Side-chain replacements in a minibinder against an archaeal endonuclease

A tryptophan sits on a helix of the target, an endonuclease from a Thermoproteota archaeon, with phenylalanines and tyrosines close behind it in the chain. This aromatic patch, a neighboring loop and several strands form the site for a helical minibinder of 71 residues.

Target sequence: MEIKEKGKKYERELVELLKKYGWHSRRIPASLLDVIATKNDRIAVFEVKFTKEEKIKILKEQVANLYDWLSFFSYYPKKEAIIAVKFKRKGWKFINVKEIKDYSISCDMINTWIPWE

Starting binder: GKAEEMRELIKLLERLAAEGKLSRAAKEMMELLKEDEGATDEYGENDPDGQFMFALMKPFKAYVEEKILNQ

Modelled complex:
């Protein structure tokens, strides 16, 4: 089970990055790698991963968990489920996951979500 | 005020959890609110972190009332 592998360090790093760009953000204490953030009329929930490899698999169960959280906020105009992967020495990738399915995320992919917009 | 409203919601959530009525995600949201309850009291309503947690609490409270209590 990779839940422990997410690491508190990278969740904190993401929270600080989001705050830099005007989000309010917190780590979710019952899940080491889930982060929640708001900015104006937007709410985003995050699964945070770290890897030394060039790609990582995200299971549909992890995506479903993000949507369970978003279901609490049905009246927010903009609700986003994001996979945030820190690739060792290569930086962050952010993928907006719009379907509950498995994903393969690589360090060379184009971001489909960014914190500064 | 806001701190008292937060504490009342947390008490309700604890009862619902004990009754087996909270999904995993709802229990996780409860734990998030509990973690920041003290910060809300300490920093007051002018604190951005407290304002953020209250902004999360309000819609979640509405969800609980509509989807768990008033099914």
């Amino acid at each position: 089970m990779e839940i422990k592998e997410k690491g508190k360090k990278y969740e904190r790093e993401l929270v600080e990055l989001l705050k830099k760009y005007g989000w309010h953000s917190r780590r979710i204490p019952a899940s080491l790698l889930d982060v929640i953030a708001t900015k104006n009329d937007r709410i985003a929930v995050f699964e945070v991963k770290f890897t030394k490899e060039e790609k990582i698999k995200i299971l549909k169960e992890q995506v479903a968990n993000l949507y369970d959280w978003l279901s609490f906020f049905s009246y927010y105009p903009k609700k986003e489920a994001i996979i945030a992967v820190k690739f060792k020495r290569k930086g962050w990738k952010f993928i907006n996951v719009k379907e509950i399915k498995d994903y393969s995320i690589s360090c060379d992919m184009i971001n489909t979500w960014i914190p500064w917009e | 005020g806001k701190a008292e409203e937060m504490r009342e919601l947390i008490k309700l959530l604890e009862r619902l959890a004990a009754e087996g009525k909270l999904s995993r995600a709802a229990k996780e949201m409860m734990e998030l609110l509990k973690e920041d309850e003290g910060a809300t009291d300490e920093y007051g309503e002018n604190d951005p972190d407290g304002q953020f947690m209250f902004a999360l609490m309000k819609p979640f409270k509405a969800y609980v009332e509509e989807k768990i209590l008033n099914q």

All structures and outcomes here are computed, so every statement about binding is a prediction from a model, not a measurement. Each variant is built on and compared with the reference, the best design so far. Replaced residues always belong to the binder.

1. Leu56 to Tyr. In the starting design, this leucine on binder helix 3 rests against target Ile36 and Phe73. The variant ranks far lower. Tyrosine keeps Phe73 but loses Ile36, and binder Ala25 loses touch with target Asp68. The rigid, polar-tipped ring probably fits this hydrophobic spot poorly.

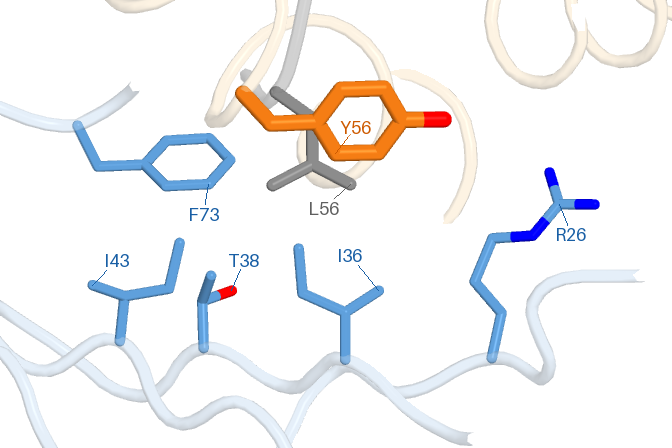
Leu56 to Tyr near target Ile36 and Phe73, with the old side chain gray, the new one orange and target residues blue. Dashes in these pictures mark polar contacts in a single prediction; a bond that most other predictions lack is treated as absent in the text.

2. Pro59 to Ser. The proline, within helix 3, contacts target Phe73. Predicted affinity rises sharply, and this variant becomes the reference. Serine retains Phe73, adds Tyr75 and hydrogen-bonds to the target backbone at Phe72, Ser74 and Tyr75, while binder Leu56 now reaches target Tyr76. A small hydroxyl seems well suited to this stretch of backbone, and removing proline may also relax the helix.

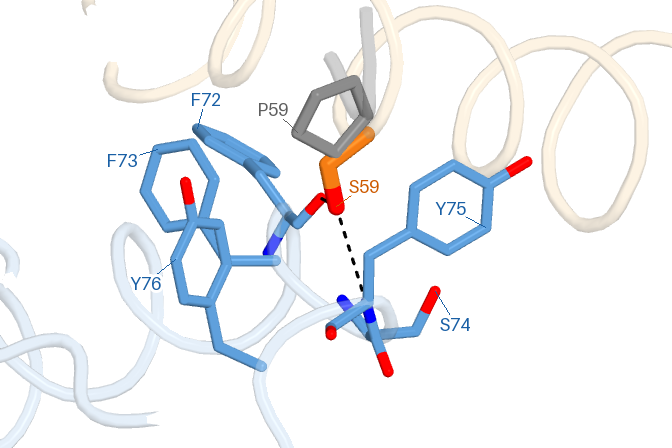
Pro59 to Ser beside target Phe72, Phe73, Ser74, Tyr75 and Tyr76.

3. Gly50 to Ile. This helix 3 glycine has no lasting contact with the target. The ranking is about level, and the reference stands. Isoleucine makes no steady contact either, which may explain the indifference, although binder Phe52 picks up target Arg26.

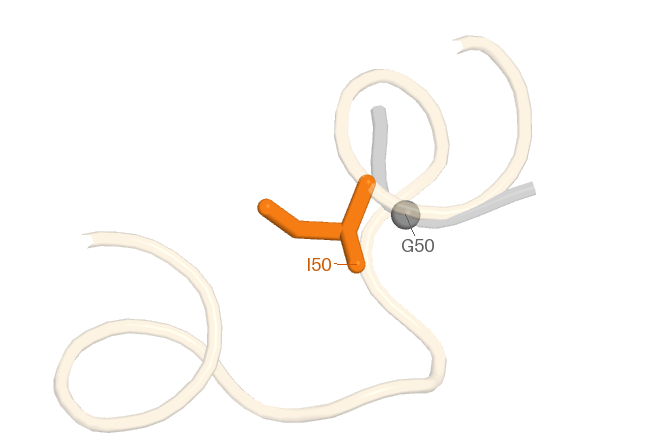
Gly50 to Ile, with no target residue near enough to be drawn.

4. Leu56 to Arg and Ala62 to Val. On helix 3, the leucine lies against target Ile36, Phe73 and Tyr76, and the alanine against Tyr75. The calculation strongly disfavors the pair and finds no reliable placement for the binder. A charge among hydrophobic side chains is a plausible cause, but crowding by valine cannot be excluded.

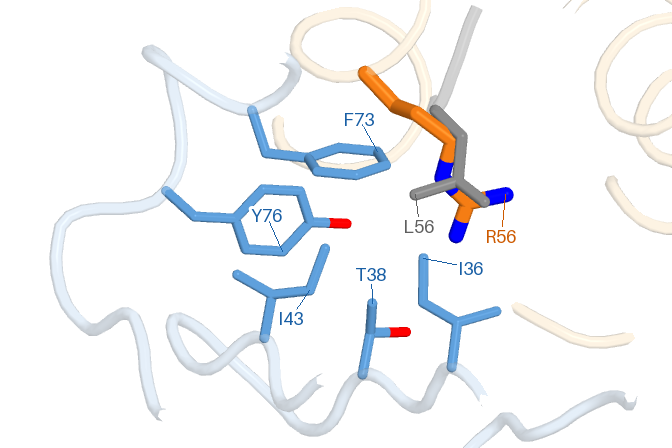
Leu56 to Arg among target Ile36, Phe73 and Tyr76.

5. Glu28 to Phe. From helix 2, the glutamate touches target Ala30, Leu32 and Trp69, and hydrogen-bonds to Ser31, Trp69 and the backbone of Ser31 and Leu32. The variant is expected to be a much weaker binder. Phenylalanine lies against the same residues but forms none of those bonds. The loop and the tryptophan appear to need an acceptor here, and nonpolar bulk is no substitute.

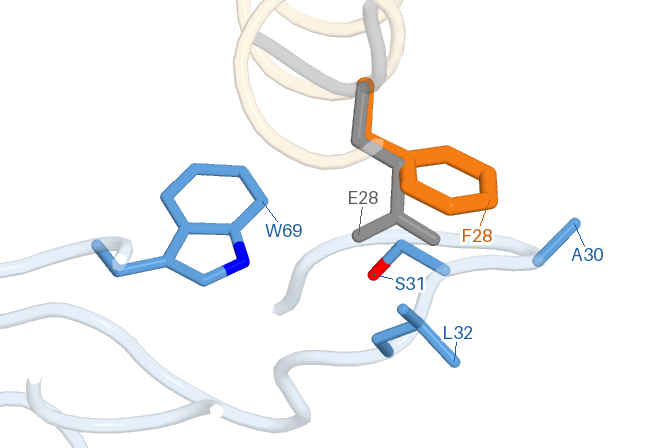
Glu28 to Phe beside target Ala30, Ser31, Leu32 and Trp69.

6. Glu35 to Tyr and Phe52 to Ser. The glutamate on helix 2 forms a salt bridge with target Arg26, and the phenylalanine on helix 3 covers target His24, Ser25 and Thr38. This variant ranks worse. Tyrosine trades the bridge for contact with target Pro29, while serine keeps His24 and hydrogen-bonds to Thr38 but gives up Ser25. Reduced coverage of the strands may be the cost, though the two effects are not separated.

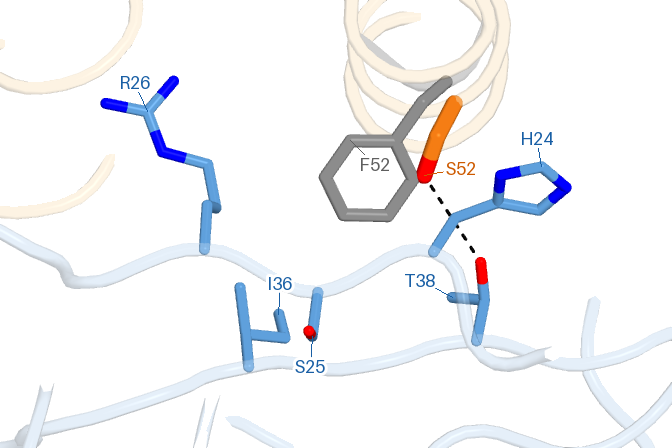
Phe52 to Ser over target His24, Ser25 and Thr38.

7. Ala55 to Val and Leu56 to Ile. On helix 3, the alanine only grazes target Tyr76, whereas the leucine contacts Ile36, Phe73 and Tyr76. Predicted affinity falls. Valine settles against Tyr76, but isoleucine holds only Phe73, and binder Met29 loses that same ring. Branching close to the backbone may deny isoleucine the reach of leucine, and adjacent branched residues may also strain the helix.

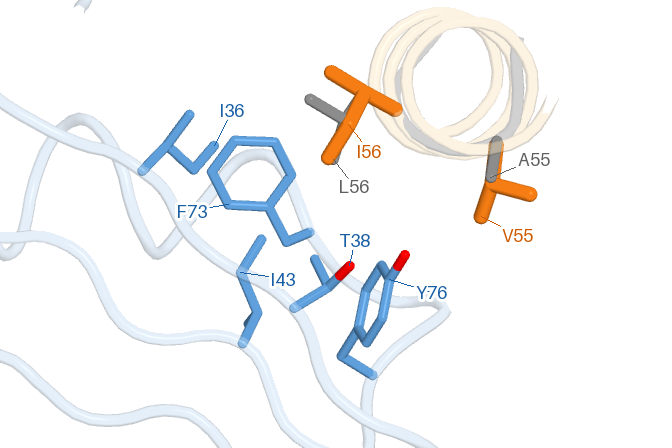
Leu56 to Ile and Ala55 to Val near target Ile36, Phe73 and Tyr76.

8. Arg24 to Ser and Phe52 to Val. The arginine on helix 2 hydrogen-bonds to target Ser31 and leans on target Leu32; the phenylalanine covers His24, Ser25 and Thr38. The variant ranks much lower. Serine has no steady partner, valine loses Ser25, and binder Leu56 slips off target Ile36. Shortening side chains at separate parts of the interface probably thins the packing, in unknown shares.

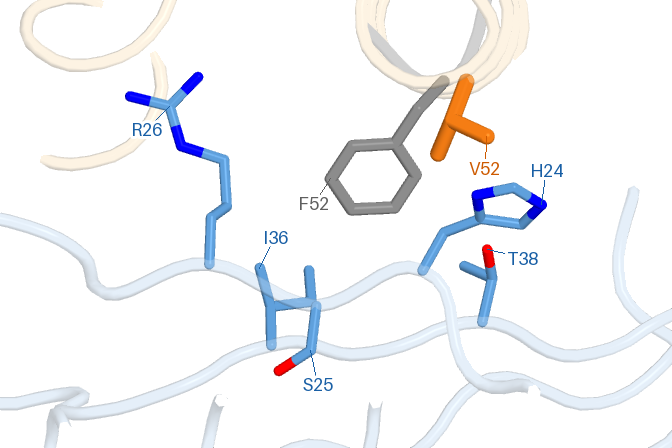
Phe52 to Val over target His24, Ser25 and Thr38.

9. Glu35 to Lys. The glutamate is paired with target Arg26. Despite the charge reversal, predicted affinity is essentially unchanged, and the reference stays. Lysine rests on target Pro29 instead. The salt bridge thus seems dispensable, which points toward Phe52 to Ser, or the tyrosine itself, as the problem in variant 6.

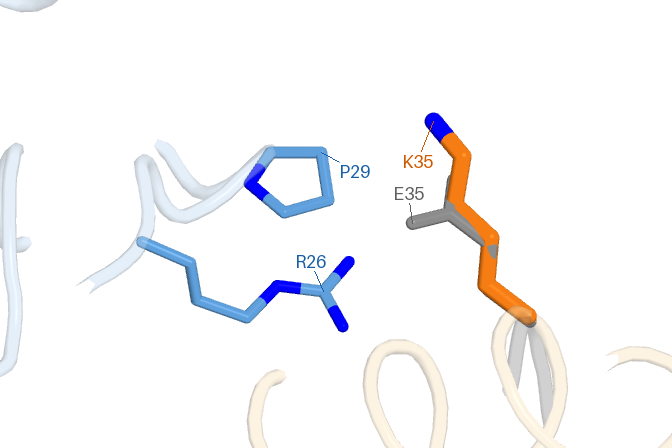
Glu35 to Lys near target Arg26 and Pro29.

10. Asp36 to Thr and Thr40 to Ile. Both lie on helix 2, where the aspartate makes a salt bridge with target Arg26 and the threonine has no regular partner. The calculation favors this variant, and both replacements enter the reference. Thr36 only brushes Arg26, and Ile40 makes no steady contact. Binder Phe52 gains Arg26 as binder Met53 loses it, and Ser59 drops its bond to the target Phe72 backbone. These shifts do not readily explain the gain.

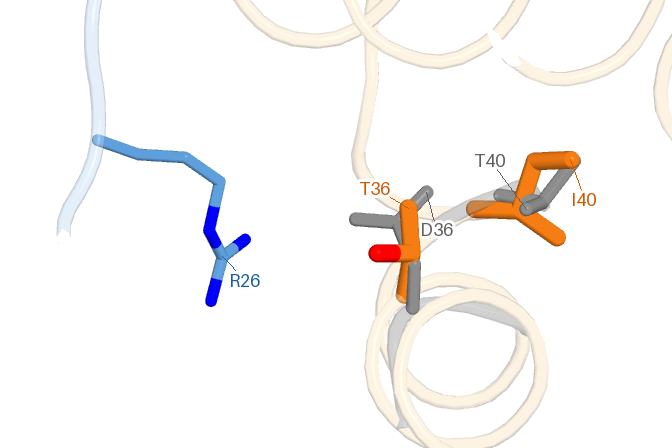
Asp36 to Thr and Thr40 to Ile, with target Arg26.

11. Asp49 to Thr and Gly50 to Ile. Neither helix 3 residue holds a steady target contact. The variant ranks higher and becomes the reference. Thr49 just grazes target Arg26, Ile50 remains out of contact, and binder Met53 regains Arg26 while binder Leu32 loses it. Gly50 to Ile made no difference alone on an earlier reference, so the benefit may involve threonine or the combination, perhaps through the local shape of the helix.

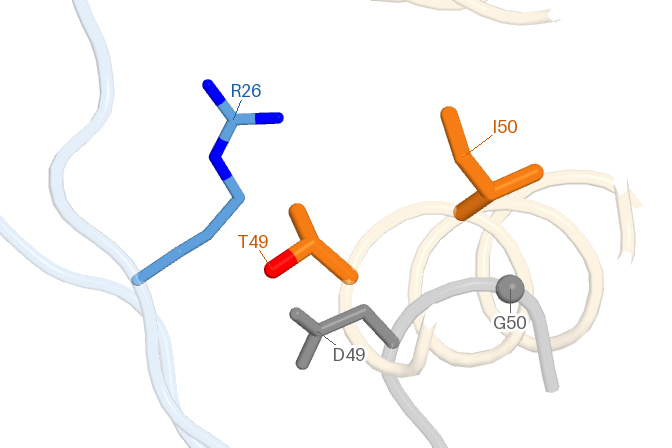
Asp49 to Thr and Gly50 to Ile, with target Arg26.

12. Phe52 to Met. The ring now spreads across target His24, Ser25, Arg26, Ile36, Ala37 and Thr38. The variant ranks about the same and is not adopted. Methionine keeps only His24, Ser25 and Arg26, while helix 2 adds contacts nearby, including a hydrogen bond from binder Thr36 to target Arg26. A long nonpolar side chain apparently serves here without being aromatic.

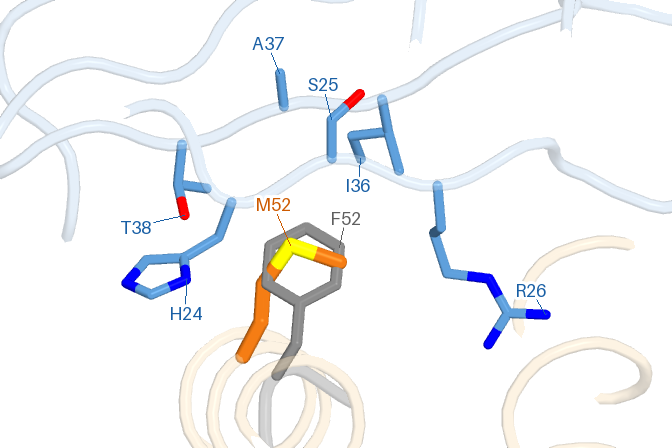
Phe52 to Met over target His24, Ser25, Arg26, Ile36, Ala37 and Thr38.

13. Phe52 to Val and Tyr63 to Glu. The phenylalanine covers the target strands, and the tyrosine, farther along helix 3, lies against target Ser71 and Phe72. Predicted affinity falls steeply. No trustworthy bound arrangement emerges, so new contacts cannot be read. Removing rings at both ends of this helix's contact face, and offering a charge to Phe72, may be too much together.

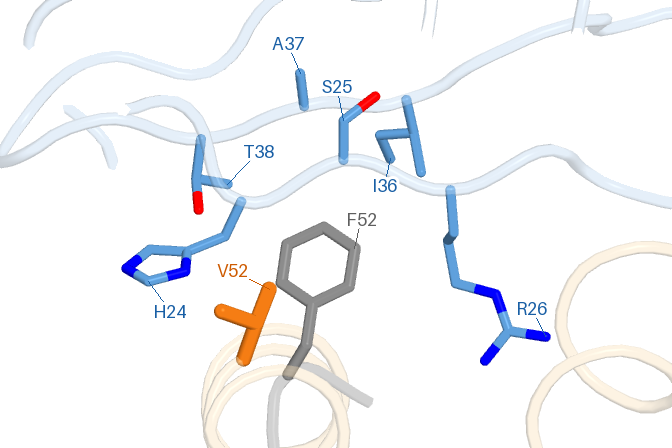
Phe52 to Val near target His24, Arg26, Ile36 and Thr38.

14. Ala25 to Ser. This helix 2 alanine nestles against target Asp68, Trp69 and Phe72. The calculation has no real preference, so alanine stays. Serine keeps both aromatic partners and hydrogen-bonds to target Asn65, but binder Arg24 loses its bond to target Ser31 and binder Glu28 its bond to that residue's backbone. The gains and losses may cancel.

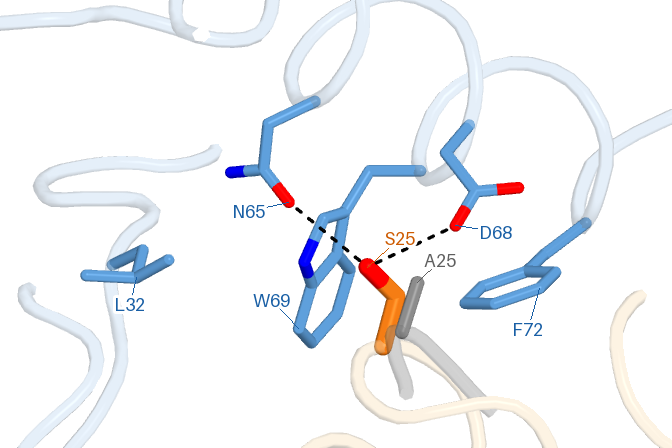
Ala25 to Ser beside target Asn65, Asp68, Trp69 and Phe72.

15. Phe60 to Met and Tyr63 to Met. Both helix 3 rings contact target Phe72, and the tyrosine also touches Ser71. The pair is heavily disfavored by the calculation, which cannot place the binder with confidence. Methionine is hydrophobic but flexible, so the result suggests that Phe72 needs a flat ring in at least one of these positions.

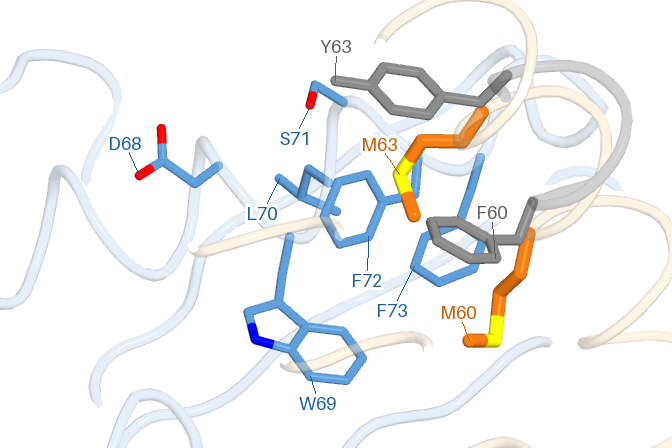
Tyr63 to Met and Phe60 to Met, laid onto the earlier design's pose near target Ser71 and Phe72.

16. Glu28 to Leu and Ser59 to Tyr. The glutamate hydrogen-bonds to target Ser31, Leu32 and Trp69, and the serine to the target backbone at Ser74 and Tyr75. The variant ranks far worse. Leucine touches target Ala30, Leu32 and Trp69, and tyrosine touches Phe73, Tyr75 and Tyr76, but neither keeps the hydrogen bonds. New bonds from binder Thr36 to target Arg26 and binder Glu66 to target Tyr75 apparently cannot make up for the loss of both polar anchors.

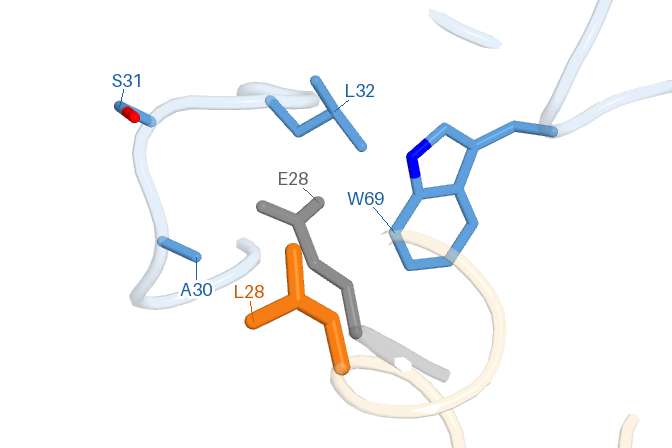
Glu28 to Leu beside target Ala30, Ser31, Leu32 and Trp69.

17. Ala26 to Val and Leu56 to Tyr. The alanine on helix 2 touches target Phe72, and the leucine sits against Ile36, Phe73 and Tyr76. A much weaker binder is expected, and the model gives no dependable pose. Tyrosine alone was already costly in variant 1 and may suffice to explain this, leaving the effect of valine unknown.

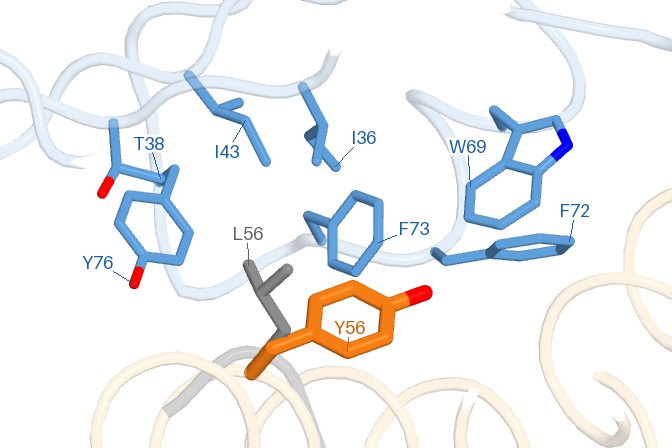
Leu56 to Tyr, laid onto the earlier design's pose near target Ile36, Phe73 and Tyr76.

18. Thr49 to Asp and Phe52 to Leu. The threonine skims target Arg26, and the phenylalanine spans the strands from His24 to Thr38. Predicted affinity holds about steady, and the reference is kept. Aspartate lightly touches target Ser25 and Arg26, while leucine retains His24, Ser25, Arg26 and Thr38. Leucine, like methionine, seems large enough for this surface. Unless the two replacements offset each other, Thr49 is not essential either.

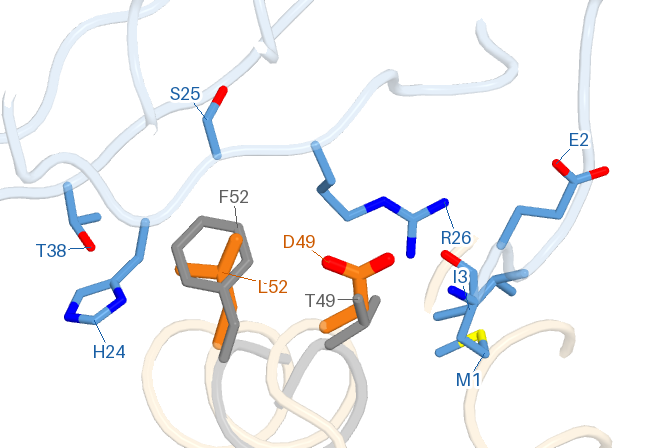
Phe52 to Leu and Thr49 to Asp near target His24, Ser25, Arg26 and Thr38.

19. Glu28 to Leu. The glutamate links the target loop at Ser31 and Leu32 with Trp69 through hydrogen bonds. This variant ranks lower. Leucine touches only target Ala30 and Trp69, binder Arg24 loses its bond to Ser31, and binder Met29 leaves Phe72. As with phenylalanine, the missing carboxylate is the likely reason. The steeper fall in variant 16 suggests that Ser59 to Tyr carried a cost of its own.

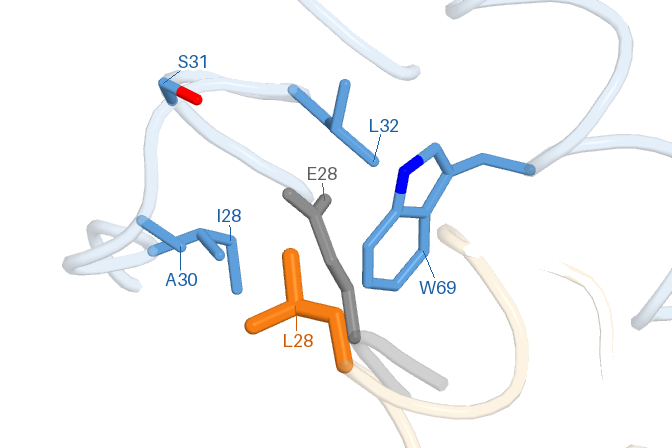
Glu28 to Leu near target Ile28, Ala30, Ser31, Leu32 and Trp69.

The best design overall is variant 11, which carries Pro59 to Ser, Asp36 to Thr, Thr40 to Ile, Asp49 to Thr and Gly50 to Ile. It ranks far higher than the starting design, and its interface is modelled with confidence.

Final binder: GKAEEMRELIKLLERLAAEGKLSRAAKEMMELLKETEGAIDEYGENDPTIQFMFALMKSFKAYVEEKILNQ

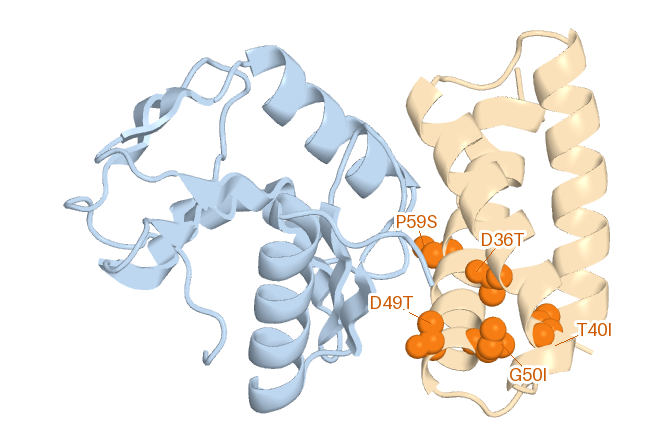
The final complex, with the target pale blue, the binder pale orange and side chains that differ from the start as orange spheres.

The predictions favor a binder with a hydrophobic face held between polar anchors. Binder Glu28 supplies a carboxylate to target Trp69 and the Ser31 and Leu32 loop, and binder Ser59 offers a small hydroxyl to the target backbone at Ser74 and Tyr75. Leucine is the preferred residue at binder position 56, against target Ile36, Phe73 and Tyr76. Aromatic rings at binder positions 60 and 63, tested only in paired replacements, appear to suit target Phe72. Binder position 52 does best with a sizeable nonpolar side chain over the strands, whether phenylalanine, methionine or leucine. Alanine or serine fits at position 25, and salt bridges to target Arg26 seem optional.

The calculation disfavors nonpolar replacements for Glu28, proline at position 59 and tyrosine at position 56. With less certainty, because they come in pairs, it also argues against tyrosine at 59, arginine or isoleucine at 56, serine or valine at 52, and stripping the binder's rings away from target Phe72.